# Editing a nanobody against a fungal Cx9C protein

The target was the IMS import disulfide relay-system CHCH-CHCH-like Cx9C domain-containing protein from Tremellomycetes.

Target sequence: MDLSYNVVAANCATQMAKYQECVLKNQAGDWNQICRPEGRALAACADAAVPHLAELKASCAEQIATYRQCLEKHSSQPDEVISKNCGGLMKTLWECTEKTVADIEKREAGEKKLI

Starting nanobody, numbered sequentially rather than by an antibody scheme: EVQLVESGGGVVQPGGSLRLSCAASGFSVSDYGMYWYRQAAGIERELIASIKSDGSIKYVDSVKGRFTISRDNSENTMYLQMNSLRAEDTGLYYCARDSHKNPFLGLLLDDFFDYWGQGTLVTVSS

This is the structural model for those sequences.
């Protein structure tokens, strides 16, 4: 499953361009808040374009929120410091996504047997 | 601190060549997906080339065969070799890095780019 930036770029180019332009214009300010509508539009497009992404986000929402908070707390620090402080939370999130993907794959394999 | 600095832009005649550089600091260019965008006046920024951490490369059709993306890990720099330049290639060229080493985590977090360079201007005119 390739969840790379290229899938989003191929299917959500307009939303991506608008978000990126907004961030660039507002780099000196609170661009996270100012560009929230553009960011939400891009996220909605990505949820529709990337298979199972919306289900994964819903299933792992608590782990996502916890990891995001840790990343925001350490956002200006080097990769090594982020990994040391947030790595356990990343592992917990990854385990949630692996379980959810496994559940999805079992569901879809059962559906294909009915054909 | 993560920084990206583009350079190598300039004025060139149609049919000419330029090589753009994206010098990175604060991370290794081999660890992240990286991208080139361009923006002409009055037009939305366009993705033109990408190189993933695994080395896989993609181009938009309008630059295929003329532009080549590459990276040099020893200099921690990504490059865009632009040949057979045309007037429509005129614009401000930006490099960007993925928000996370694992792009899947970036998608889960709704993080679509952490860092951009300032841009370098390419003008193709006679």
């Amino acid at each position: 499953m390739d969840l790379s930036y290229n899938v989003v770029a191929a299917n959500c180019a307009t939303q991506m361009a608008k978000y990126q332009e907004c961030v660039l214009k507002n780099q000196a300010g609170d661009w996270n808040q100012i560009c929230r509508p553009e960011g939400r539009a891009l996220a909605a497009c990505a949820d529709a374009a990337v298979p199972h992404l919306a289900e994964l986000k819903a299933s792992c929402a608590e782990q996502i929120a916890t990891y995001r908070q840790c990343l925001e707390k350490h956002s200006s620090q080097p990769d090594e410091v982020i990994s040391k402080n947030c790595g356990g939370l990343m592992k917990t999130l990854w385990e949630c996504t692996e379980k959810t993907v496994a559940d999805i794959e079992k569901r879809e394999a059962g559906e294909k047997k009915l054909i | 601190e993560v920084q990206l600095v583009e350079s190598g832009g300039g004025v060139v005649q149609p049919g000419g060549s330029l090589r753009l550089s994206c010098a990175a600091s604060g991370f290794s260019v081999s660890d992240y997906g990286m991208y080139w965008y361009r923006q002409a006046a009055g037009i939305e920024r366009e993705l033109i080339a990408s190189i993933k951490s695994d080395g896989s490369i993609k181009y938009v059709d309008s630059v295929k065969g003329r532009f080549t993306i590459s990276r040099d890990n020893s200099e921690n720099t990504m490059y865009l070799q632009m040949n057979s330049l045309r007037a429509e290639d005129t614009g401000l060229y930006y490099c960007a890095r993925d928000s996370h080493k694992n792009p899947f985590l970036g998608l889960l977090l709704d993080d679509f780019f952490d860092y951009w360079g300032q841009g370098t201007l390419v003008t193709v005119s006679s």

Every statement about binding here was drawn from computed structures, with nothing measured.

1. The first trial paired N102H with F113P in CDR3, and computed binding held level. Histidine lay against target W94 as asparagine had, while proline kept the phenylalanine's contact with target Y5 but lost Q20. New contacts from neighbouring binder residues may have compensated. The starting design remained the running best.

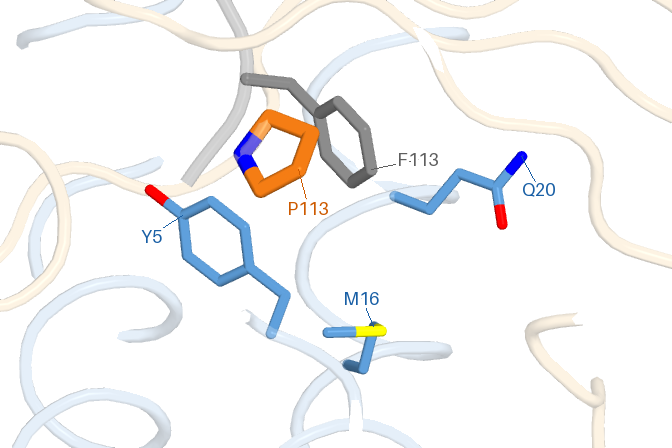
F113P beside target Y5, M16 and Q20, with the old side chain gray, the new one orange and target residues blue. Each close-up shows one of several predicted models, with close polar atoms joined by dashes; a bond that most other predictions lack is treated as absent in the text.

2. Y35F in CDR1 and D110W in CDR3 made a far poorer predicted binder. Binder Y35 had only grazed target Y5, whereas D110 had formed a salt bridge with target K57. Replacing that charge with a bulky ring may have hurt, but the new complex could not be modelled reliably.

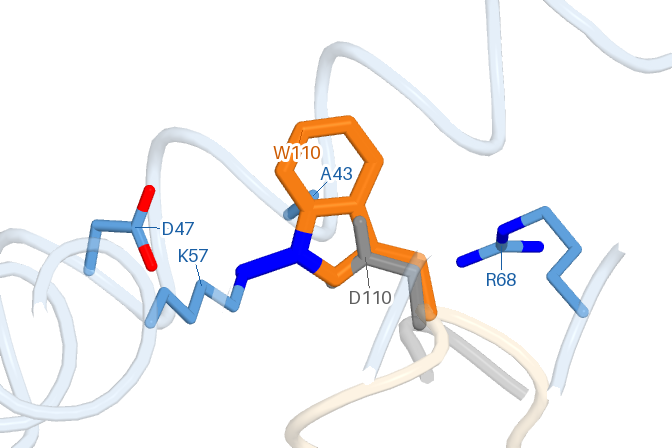
D110W with target A43, D47, K57 and R68.

3. D98Y, in CDR3, left computed binding about the same. The aspartate had no consistent partner, and the tyrosine settled against target Y5, as did binder P103. The added contact brought no evident benefit, and the edit was not kept.

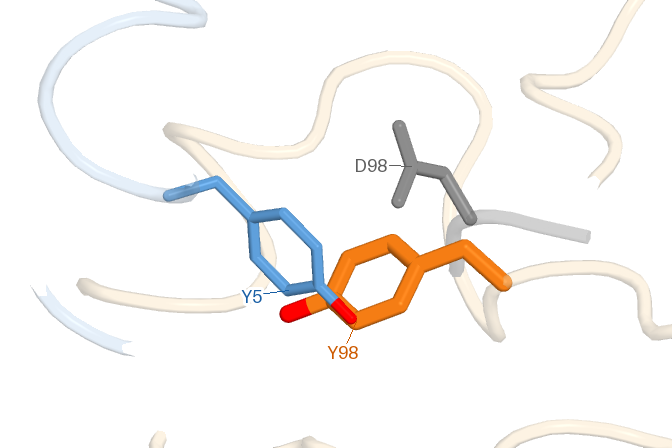
D98Y with target Y5.

4. With K58R in CDR2, computed binding again stayed put. Lysine had made no lasting contact and arginine merely brushed target N6, suggesting a peripheral position. The running best was unchanged.

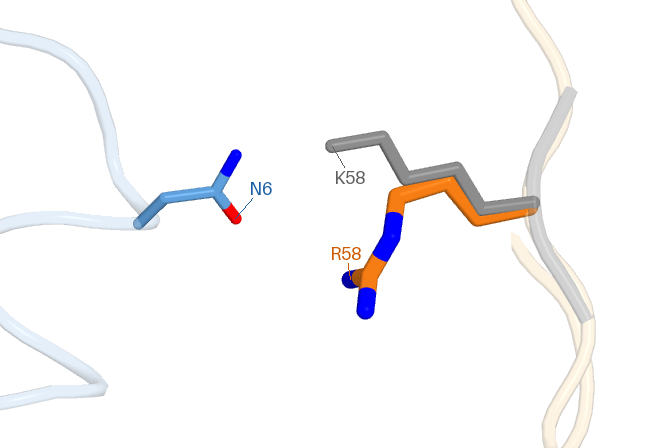
K58R with target N6, the old binder overlaid on the new pose.

5. K52S in CDR2 and L109A in CDR3 sent computed binding down. Binder K52 had scarcely reached target D2 and N6, but L109 had rested against target Y67 and R68, with a backbone hydrogen bond to R68. Alanine probably sacrificed that packing, though no dependable structure emerged to separate the edits.

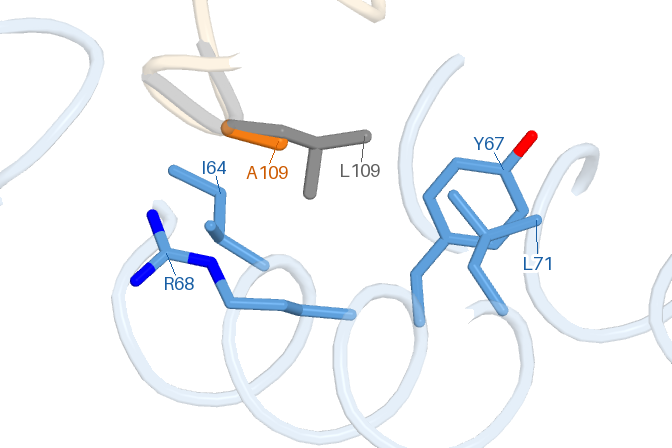
L109A with target I64, Y67, R68 and L71.

6. F113K and D114R, both in CDR3, produced a better predicted binder. Position 113 exchanged target Y5 and Q20 for W31, whose ring can support lysine's hydrocarbon stem. Where D114 had lacked a steady partner, arginine hydrogen-bonded to target Y5 and lay against Q20. Either edit could have helped, and both entered the running best.

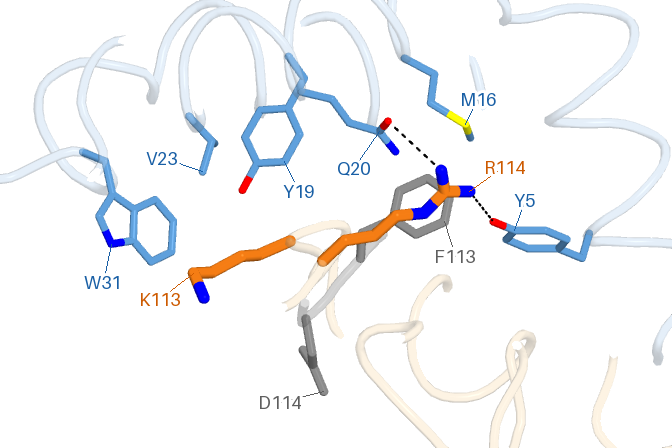
F113K and D114R with target Y5, Y19, Q20 and W31.

7. Y32H in CDR1 and K113I gave a poorer predicted binder. Histidine lost the tyrosine's hydrogen bond and packing with target D79, while isoleucine met target Y5 instead of W31. Either loss might explain the drop.

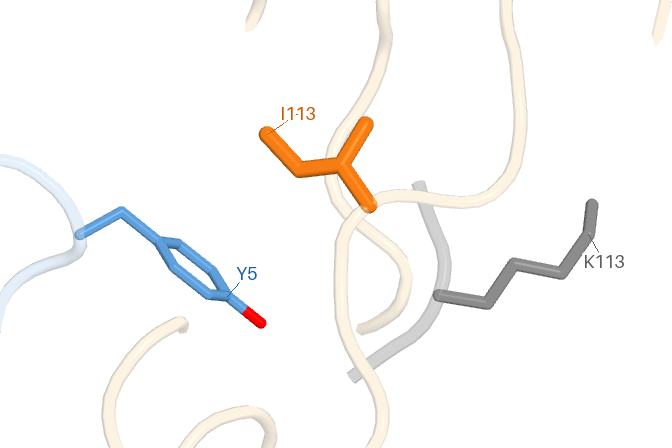
K113I with target Y5, the old binder overlaid on the new pose.

8. H100G, in CDR3, made little difference to computed binding. A faint contact with target L71 vanished, and binder Y32 left target D79. Meanwhile binder S50 gained a hydrogen bond to target N6, and binder K52 a salt bridge to target D2, perhaps balancing the losses. The edit was not retained.

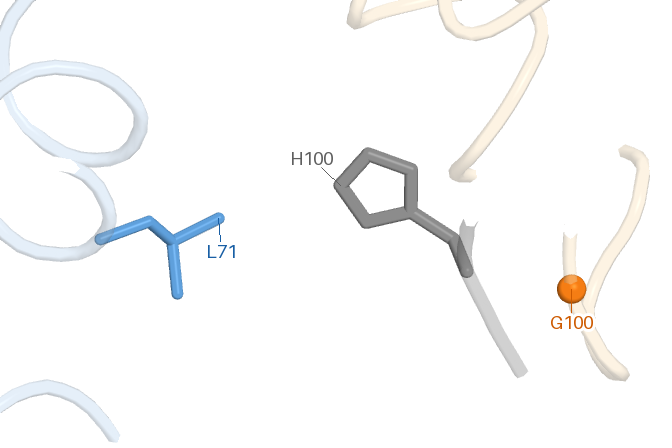
H100G with target L71.

9. After P103T and L108Y in CDR3, computed binding went down. Threonine lost the proline's contact with target Y5. Tyrosine reached target L53, L56 and T97 as well as the leucine's partner, I64. The lost proline contact, or a polar hydroxyl in this largely hydrophobic patch, may have outweighed the broader packing.

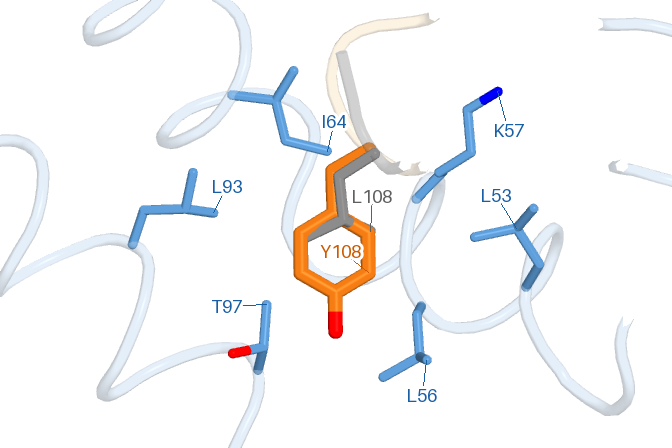
L108Y with target L53, L56, I64 and T97.

10. S30R in CDR1 and D110N yielded a comparable predicted binder, and neither was kept. Position 30 stayed without a stable contact. Asparagine still rested on target A43 and replaced the salt bridge to K57 with a hydrogen bond. Relief from repulsion by target D47 may have offset the lost attraction.

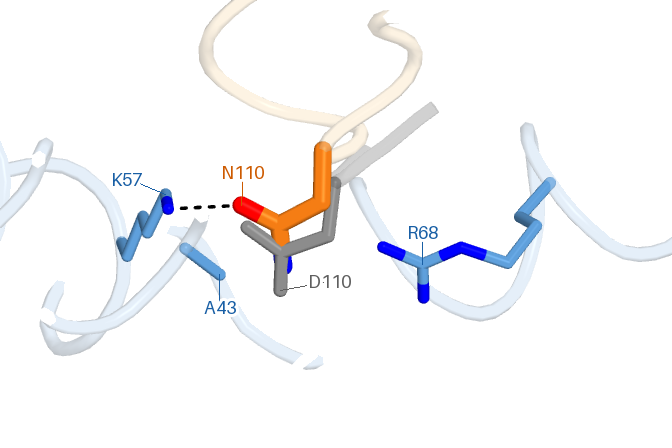
D110N with target A43, K57 and R68.

11. F112L, in CDR3, sent computed binding up. Phenylalanine had touched target Y19, L42 and A43, whereas leucine sat against M16 and L42 and made a backbone hydrogen bond to Q20. Binder framework Y94 also met target L24. The smaller hydrophobic side chain probably let the loop settle better, and it joined the running best.

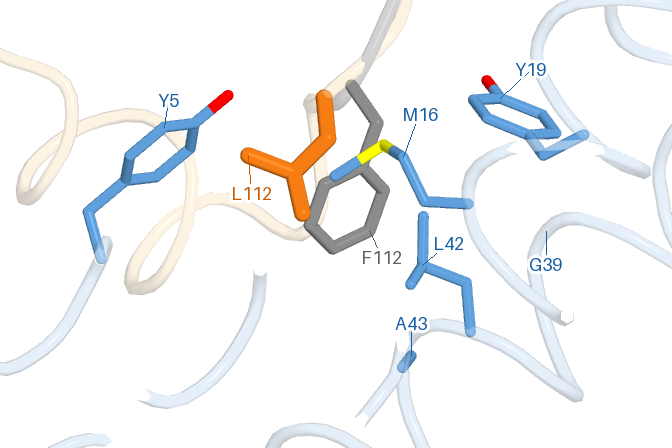
F112L with target M16, Y19, L42 and A43.

12. G106I and D110N, both in CDR3, made a much poorer predicted binder. Isoleucine just reached target Y5, where glycine had no regular contact. Asparagine lost the salt bridge and only skimmed target A43, K57 and R68. Binder L112 also parted from target M16, suggesting a shifted loop.

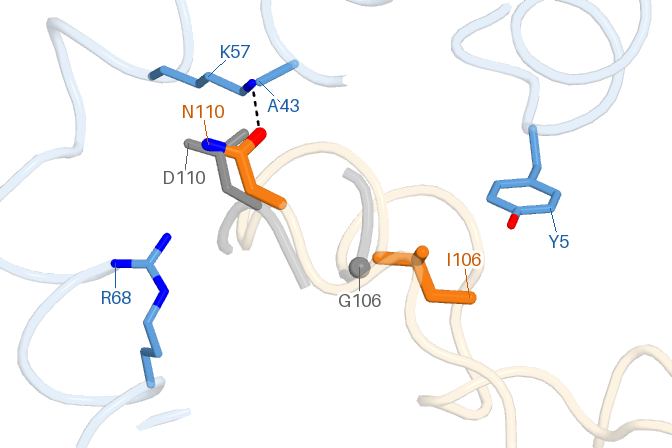
D110N and G106I with target Y5, A43, K57 and R68.

13. With G106I alone, computed binding went down sharply, so this edit could account for the previous result. Isoleucine pressed against target Y5, while binder P103 and F104 lost their contacts with target Y5 and M1 respectively. Glycine probably allowed a turn or a close approach that a branched side chain could not.

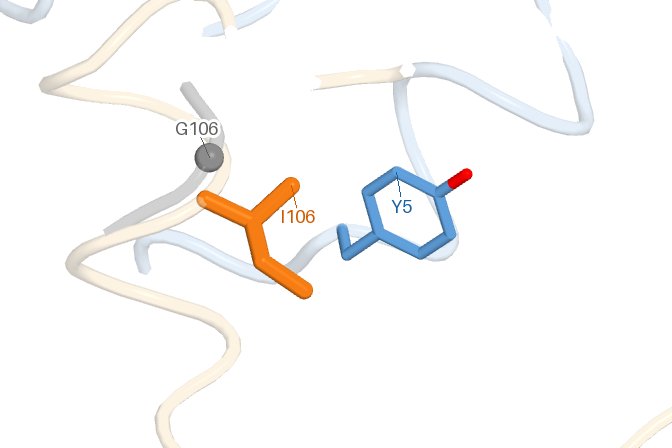
G106I with target Y5.

14. Y32F with D110R gave a far poorer predicted binder. Phenylalanine stayed against target D79 but lacked the hydroxyl to hydrogen-bond with it. Arginine put a positive charge beside target K57, where the salt bridge had been. Repulsion was a plausible cause, though both edits could have contributed.

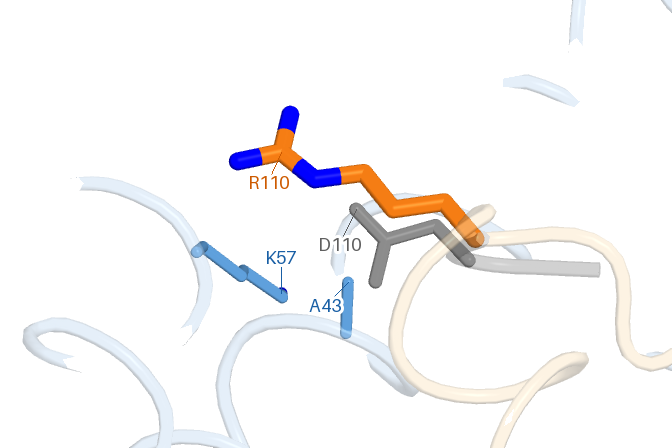
D110R with target A43 and K57.

15. P103S and R114I brought computed binding down. Serine made only glancing contact with target Y5, on which proline had rested. Isoleucine preserved the arginine's packing and backbone hydrogen bond with target Q20, but binder Y32 and K101 lost contacts with target D79. As in trial 9, losing proline may have mattered, although neither trial isolated it.

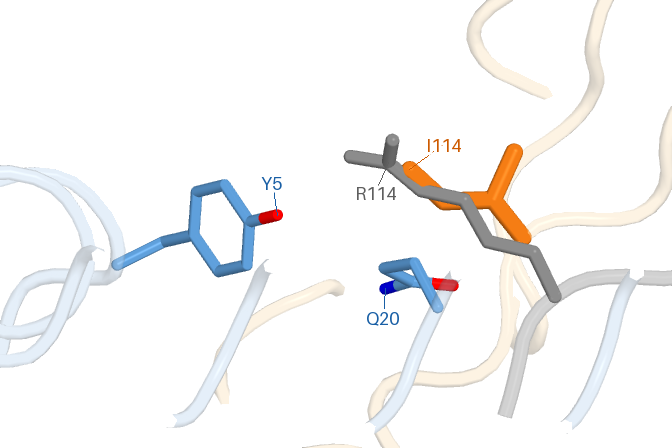
R114I with target Y5 and Q20.

16. F104H and L107V, in CDR3, made a better predicted binder. Histidine gave up the phenylalanine's contacts with target L56 and W94, stayed against M1, and hydrogen-bonded to the M1 backbone and to S4. Valine kept the leucine's target partners, S4, Y5, V8 and L53. The polar bonds or the reduced bulk may have helped, and both edits passed into the running best.

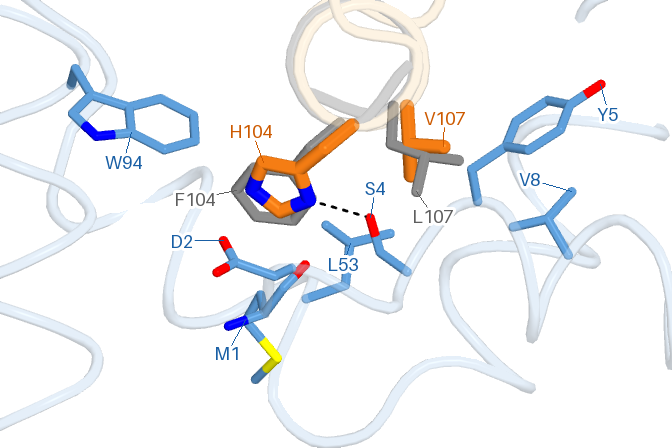
F104H and L107V with target M1, S4, Y5, V8, L53 and W94.

17. K113P drove computed binding steeply down. Lysine had lain along target Y19, V23 and W31 and hydrogen-bonded to Q27, while the proline variant had no reliable placement. Proline had been tolerated here in trial 1, so the cost probably reflected the lysine's lost contacts or the loop's altered shape.

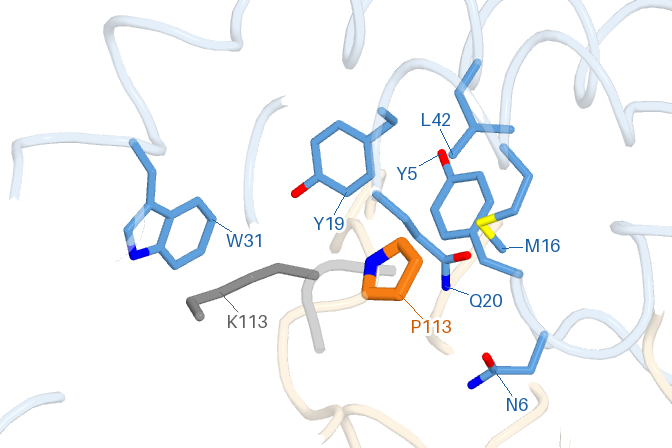
K113P with target Y5, Y19, Q20 and W31.

The overall best came from trial 16. Carrying F104H, L107V, F112L, F113K and D114R, it was a far better predicted binder than the start, with a confidently modelled interface.

Final sequence: EVQLVESGGGVVQPGGSLRLSCAASGFSVSDYGMYWYRQAAGIERELIASIKSDGSIKYVDSVKGRFTISRDNSENTMYLQMNSLRAEDTGLYYCARDSHKNPHLGVLLDDLKRYWGQGTLVTVSS

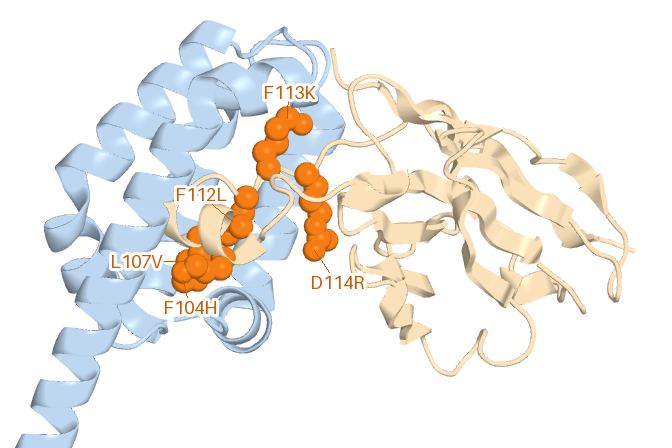
The final complex, with the target pale blue, the binder pale orange and side chains that differ from the start as orange spheres.

The predictions favored a binder whose CDR3 carried most of the interface with moderately sized hydrophobic side chains. Binder L105, L108 and L109 covered the target patch around I64, Y67, M90 and L93, while P103, V107 and L112 gathered around target Y5. Leucine outperformed phenylalanine at 112, and added aromatic bulk brought no gain where it was tried.

Around that core, the favored design offered specific polar partners: H104 for target M1 and S4, K113 for target Q27 with its stem against W31, and R114 for target Y5. Outside CDR3, binder Y32 hydrogen-bonded to target D79, and framework R45, Y94 and W116 surrounded target L24.

The predictions also favored keeping glycine at 106 and, at 110, a small acidic or neutral polar partner for target K57. The clearest things to avoid were isoleucine at 106 and proline in place of K113. Paired edits argued less firmly against tryptophan or arginine at 110, tyrosine at 108, shortening L109, and replacing P103 or Y32.